Target, a bacterial four-helix bundle protein: MLSSFKDLVVWQKSMDLAVQIYSLCKKLPIDEQFGISTQMKRSVVSISSNIAEGFKRGGPKEFRQFLIIAQGSAAELESQILLCQRIFQIEI

Starting design, a 64-residue minibinder: MIKSVRAFLIPLSDDDDDDDNFAFGLPFDDDGKAVVMKAPNGDLSDIEIEEFDSAEEFLEKYKK

The predicted pose of the binder on its target:
Amino acid sequence: MLSSFKDLVVWQKSMDLAVQIYSLCKKLPIDEQFGISTQMKRSVVSISSNIAEGFKRGGPKEFRQFLIIAQGSAAELESQILLCQRIFQIEI
Amino acid sequence: MIKSVRAFLIPLSDDDDDDDNFAFGLPFDDDGKAVVMKAPNGDLSDIEIEEFDSAEEFLEKYKK
Repeated sequence: MLSSFKDLVVWQKSMDLAVQIYSLCKKLPIDEQFGISTQMKRSVVSISSNIAEGFKRGGPKEFRQFLIIAQGSAAELESQILLCQRIFQIEI
Repeated sequence: MIKSVRAFLIPLSDDDDDDDNFAFGLPFDDDGKAVVMKAPNGDLSDIEIEEFDSAEEFLEKYKK
């Protein structure tokens, strides 16, 4: 029986993704530290935060609502990664 | 290496008004397992974990 959001594999994977995004952002030009880098960090942190908060609230309907937000944040992040690739011509 | 970022929220019930039965997946690319968390009866004590060998296998089962 799961007792914490830390036991959710989807949360664990979202945390691994966040580490990768922060590493990517270190490779971006310094003048982007307040632009797309900030946006990507916000989006990826939102994925894991909403999984955790949704689980902690304890009801499936509430959990689903937070997972909808996490899904939207994932879509935002994917768009930001694609933009980053086009602007800076880097592999992620 | 990040190849894609995808998250899926999939209803498990034929009833469009049933928000309590769902699967949530955050599959990654080819070399990682895709993992889905399911709440088949709308109860978080009943959460099930399902693993797939790839994102493609997950999408084949659950794609709309």

The site is largely helical, with nonpolar target residues such as Val10, Leu17, Phe55, Phe63 and Leu67 among polar ones such as Lys13, Arg64 and Gln71. The binder, which receives all the mutations, covers it with strands and loops. Every structure and outcome here is computed; none is measured.

Q: What happens to affinity when p.Ala7Gly and p.Leu9Ser are introduced into the starting design?

A: Predicted affinity falls sharply. Binder Ala7 rests against target Gln71, and binder Leu9 against target Arg64, Leu67 and Ile68. Both mutations remove nonpolar surface, a plausible cause, but the mutant cannot be placed reliably. The starting design remains the current lead.

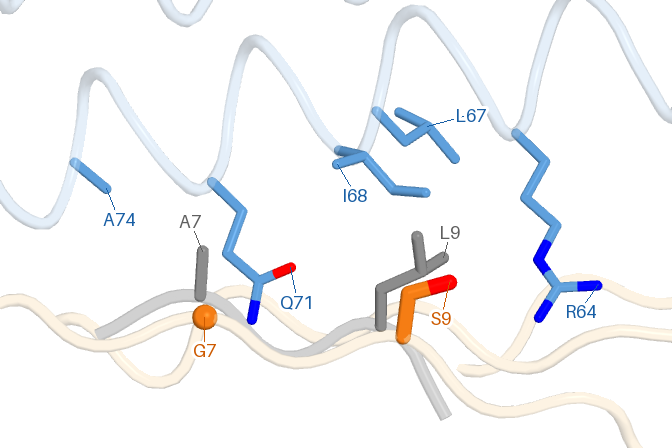
Mutations p.Leu9Ser and p.Ala7Gly, old side chains gray and new orange, with target Arg64, Leu67, Ile68 and Gln71 in blue. Dashes in these pictures mark polar contacts in a single prediction; some don't hold up in repeat predictions, and the text doesn't count them.

Q: Is binding preserved, improved, or reduced following p.Val5Ile and p.Leu9Asn?

A: Reduced, by prediction, so neither is kept. Binder Val5 sits among target Leu17, Ala74, Leu77 and Glu78, and the new arrangement is uncertain. Isoleucine may crowd that spot, or a polar residue may again suit binder position 9 poorly.

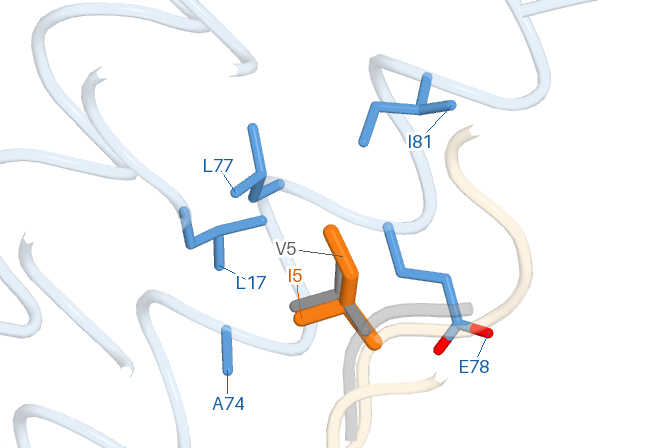
Mutation p.Val5Ile with target Leu17, Ala74, Leu77 and Glu78.

Q: Does the p.Val35Met, p.Leu44Met mutant gain or lose affinity compared with the current lead?

A: Neither; modelled affinity is conserved, and the lead stands. Binder residue 35 shifts from target Val9 and Lys13 to Leu8 and Val10. Binder residue 44 keeps target Phe55, Gly58 and Phe63, adding Gly59 and Pro60. Packing lost at target Arg64 may offset the additions.

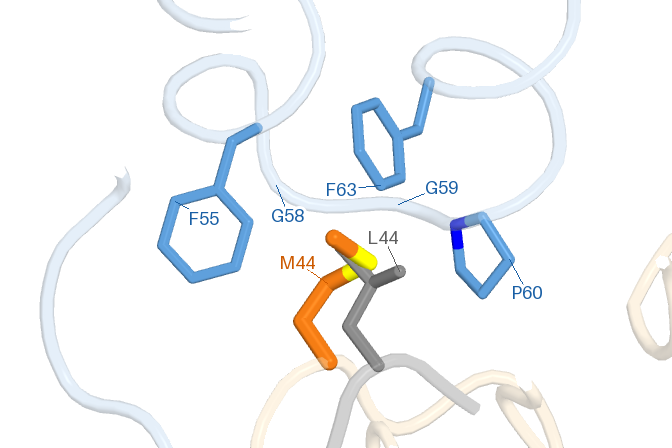
Mutation p.Leu44Met with target Phe55, Pro60 and Phe63.

Q: How would p.Ile2Trp change the interaction?

A: It is predicted to change little, and is not kept. Like isoleucine, tryptophan meets target Leu17, Gln20, Ile21 and Ile92. It also reaches target Ile81 but loses a backbone hydrogen bond to Ile92, perhaps an even trade.

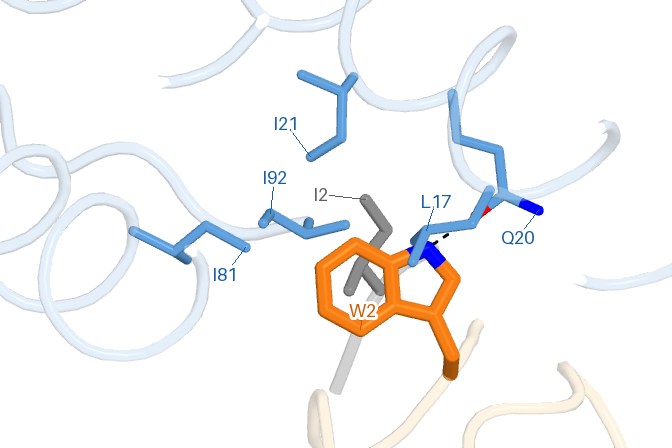
Mutation p.Ile2Trp with target Leu17, Ile81 and Ile92.

Q: What happens to affinity with p.Phe8Tyr and p.Phe28Asp?

A: Computed affinity falls, and both are dropped. Binder Phe8 only grazes target Gln71, whereas binder Phe28 lies against target Lys13 and Leu17. Replacing that ring with a carboxylate probably sacrifices packing, though no dependable structure confirms it.

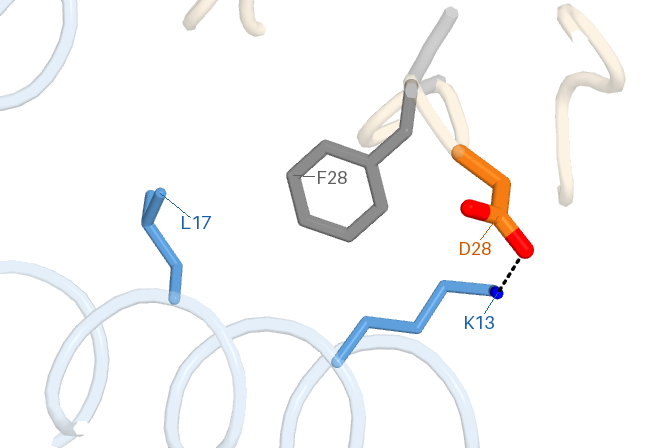
Mutation p.Phe28Asp with target Lys13 and Leu17.

Q: Is binding preserved, improved, or reduced following p.Phe28Asp and p.Met37Ala?

A: Predicted binding is reduced, so the lead stands. Besides the ring at binder position 28, this mutant loses a methionine touching target Leu8, Val10 and Phe63. Its placement is uncertain, and either loss could matter.

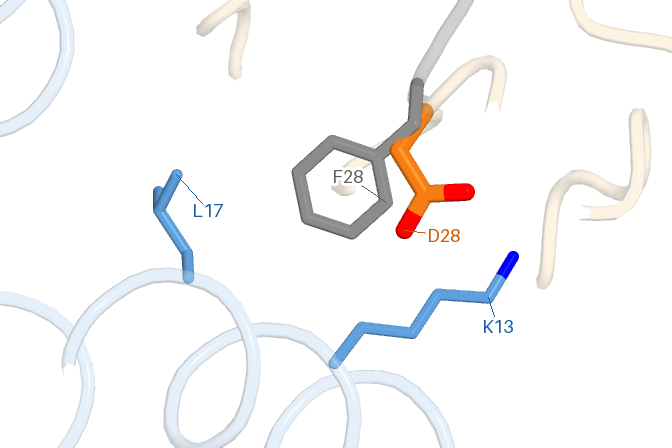
Target Lys13 and Leu17 around mutation p.Phe28Asp.

Q: Does the p.Pro27Ser, p.Ile49Asn mutant gain or lose affinity?

A: It gains greatly in predicted affinity and becomes the current lead. Binder Asn49 retains isoleucine's contact with target Val9 and adds hydrogen bonding to the target backbone at Asp7 and Val9. That is an attractive explanation, but binder residue 27, without steady contact in either form, could help through the fold.

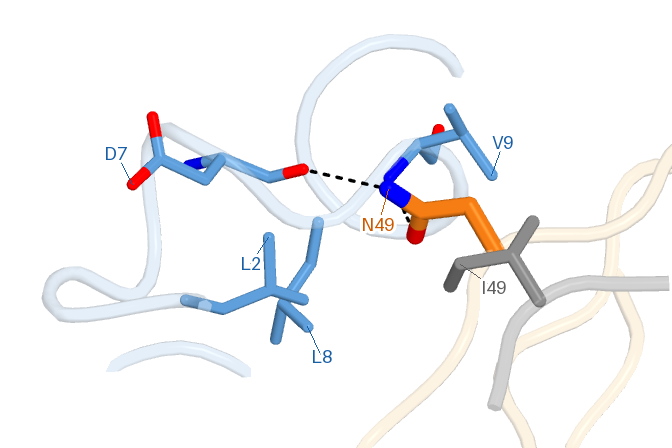
Mutation p.Ile49Asn with target Asp7, Leu8 and Val9.

Q: How would p.Leu9Phe and p.Gly42Phe change the interaction?

A: They are expected to weaken it, and are discarded. Binder Phe9 keeps leucine's partners, and binder Phe42 leans on target Pro60, which glycine only brushed. Other contacts with target Gly59, Lys61 and Arg64 disappear, suggesting that the added bulk displaces neighbours.

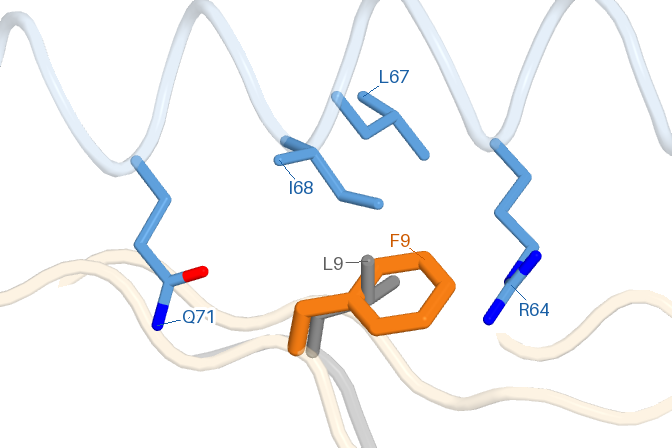
Mutation p.Leu9Phe with target Arg64, Leu67 and Ile68.

Q: What happens to affinity when p.Lys3Gln and p.Ala7Gly are introduced?

A: Predicted affinity holds steady; neither is adopted. Binder residue 3 leaves target Ile92 for glancing contacts, while binder Gly7 loses packing on target Gln71 but keeps its backbone hydrogen bond there. This hints that p.Leu9Ser is the costlier half of the first mutant.

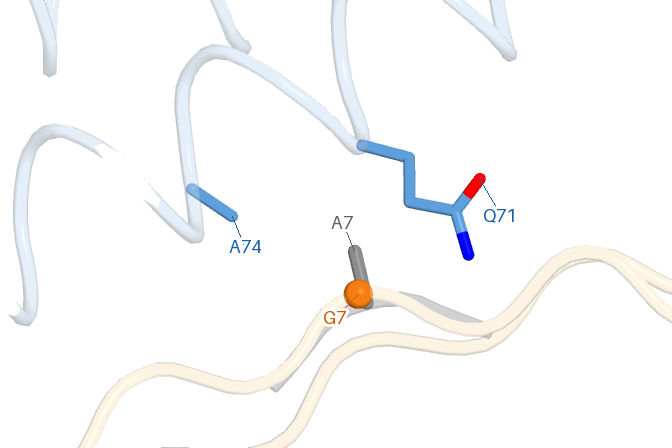
Mutation p.Ala7Gly with target Gln71 and Ala74.

Q: Is binding preserved, improved, or reduced following p.Phe28Tyr and p.Ile47Val?

A: Preserved, as modelled, leaving the lead unchanged. Binder Tyr28 keeps a ring against target Leu17 and adds hydrogen bonds to target Asp16 and the Lys13 backbone. The shorter binder Val47 retains target Leu2 but loses Leu8, Phe55 and Phe63. The effects may cancel.

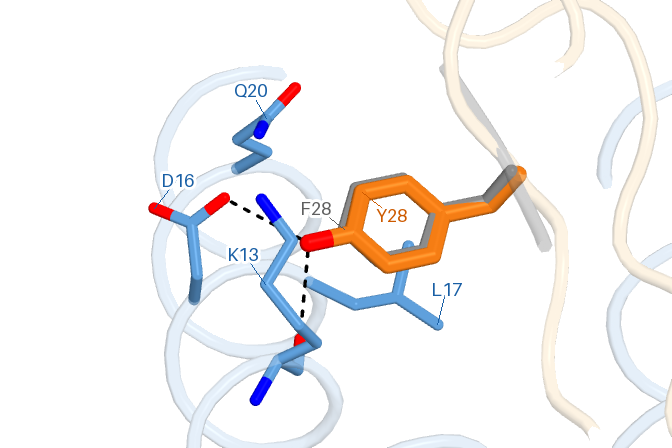
Mutation p.Phe28Tyr with target Lys13, Asp16 and Leu17.

Q: Does the p.Asp29Gln mutant gain or lose affinity?

A: Neither; computed affinity is conserved, and aspartate stays. This binder loop position goes from no steady contact to skimming target Gln20, apparently too little to matter.

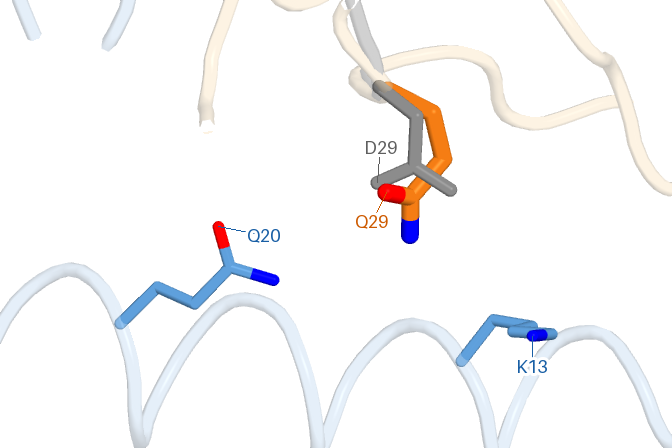
Mutation p.Asp29Gln with target Lys13 and Gln20.

Q: How would p.Ala39Leu change the interaction?

A: It is predicted to strengthen it, and joins the current lead. Leucine reaches from a binder strand to the nonpolar ring of target Pro60, where alanine makes no steady contact. Binder Asp19 and Asp20 also gain salt bridges to target Lys61, so some benefit may be indirect.

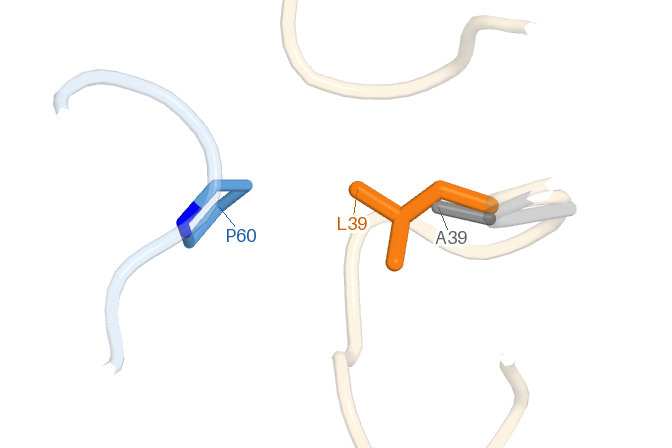
Mutation p.Ala39Leu with target Pro60.

Q: What happens to affinity with p.Met37Lys and p.Ile47Val?

A: Modelled affinity falls; both are dropped. Binder residue 37 loses target Phe63, binder residue 47 loses target Leu8 and Phe55, and the salt bridges to target Lys61 vanish. Since p.Ile47Val is tolerated alongside p.Phe28Tyr, suspicion falls on lysine's charge in nonpolar surroundings, without proof.

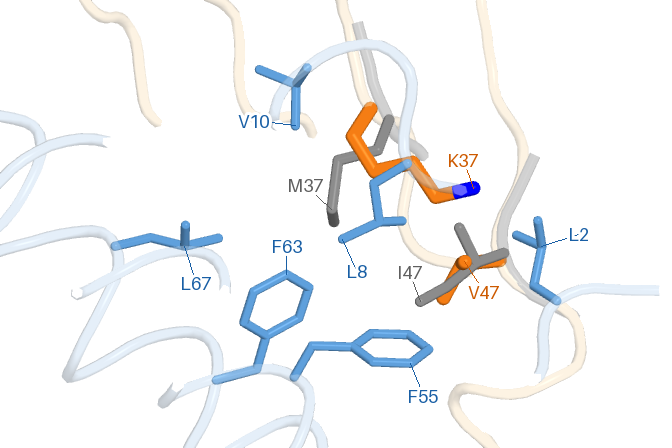
Mutations p.Met37Lys and p.Ile47Val with target Leu8, Val10, Phe55 and Phe63.

Q: Is binding preserved, improved, or reduced following p.Ile2Met and p.Asp20Phe?

A: Reduced, by prediction, so the lead stands. Binder residue 2 leaves target Leu17 and Gln20, scarcely reaching Gln85. Binder Phe20 still touches target Pro60 and Lys61 but cannot form aspartate's salt bridge. Either change could be responsible.

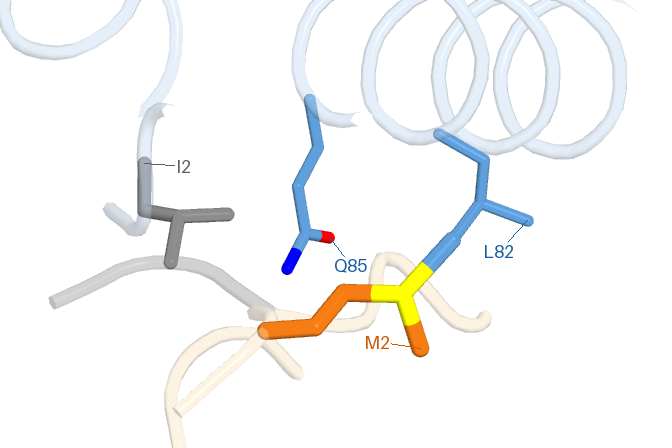
Mutation p.Ile2Met with target Leu82 and Gln85, the old binder overlaid on the new pose.

Q: Does the p.Phe8Tyr, p.Val35Ala mutant gain or lose affinity?

A: It gains predicted affinity, and both mutations enter the current lead. Binder residue 8 still grazes target Gln71, and binder residue 35 still meets target Val9, Val10 and Lys13, so local contacts do not explain the gain. A backbone hydrogen bond from binder Val5 to target Glu78 appears, though it also arises without benefit in the p.Lys3Gln, p.Ala7Gly mutant.

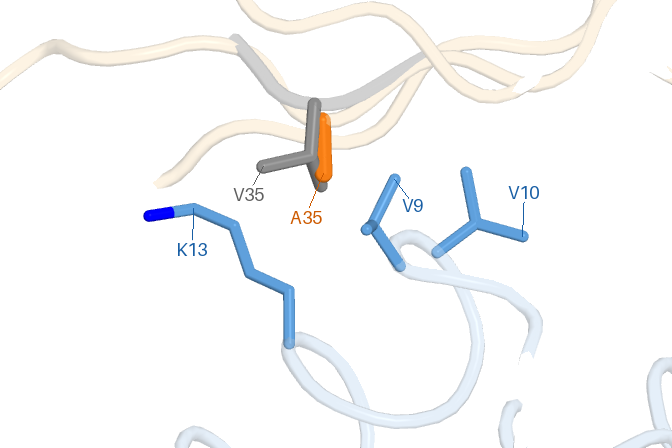
Mutation p.Val35Ala with target Val9, Val10 and Lys13.

Q: How would p.Ala35Val and p.Asn49Asp change the interaction?

A: They are expected to weaken it, and neither is kept. Binder Val35 has alanine's partners. Binder Asp49 still touches target Val9 but loses the hydrogen bonds to the target backbone, plausibly because it lacks asparagine's donor group and brings negative charge near target Asp7. The return to valine may also contribute.

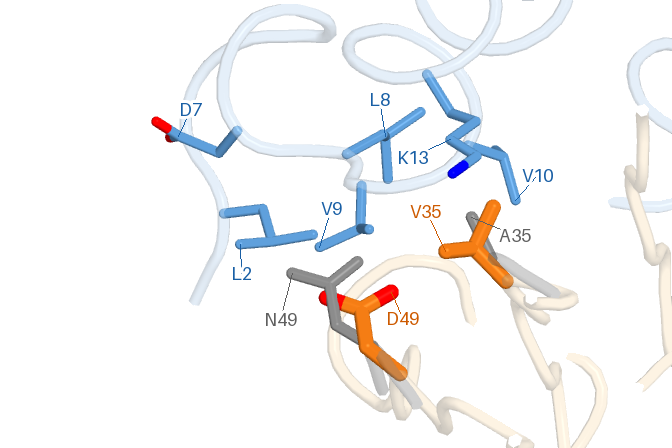
Mutations p.Ala35Val and p.Asn49Asp with target Asp7, Val9, Val10 and Lys13.

The best design, predicted to bind far better than the start, carries p.Phe8Tyr, p.Pro27Ser, p.Val35Ala, p.Ala39Leu and p.Ile49Asn: MIKSVRAYLIPLSDDDDDDDNFAFGLSFDDDGKAAVMKLPNGDLSDIENEEFDSAEEFLEKYKK

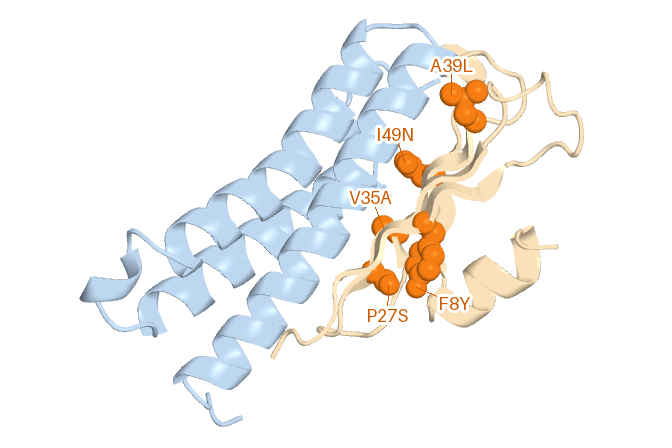
The final complex, target pale blue and binder pale orange, with side chains that differ from the start as orange spheres.

The predictions favor a nonpolar binder face with polar anchors. Binder Val5, Leu9, Phe22, Phe24 and Leu26 cover the target helices, with an aromatic ring at position 28 against target Lys13 and Leu17. Binder Met37, Leu44 and Ile47 gather around target Phe63, and binder Leu39 reaches target Pro60. The favored anchors are an amide at binder position 49 for the target backbone and acids at 19 and 20 for target Lys61. Binder Asn49 shares its credit with Ser27, as does the small Ala35 with Tyr8.

Judging from paired mutations, the predictions disfavor polar or aromatic replacements for binder Leu9, aspartate at 28 or 49, alanine or lysine at 37, and loss of the acid at 20.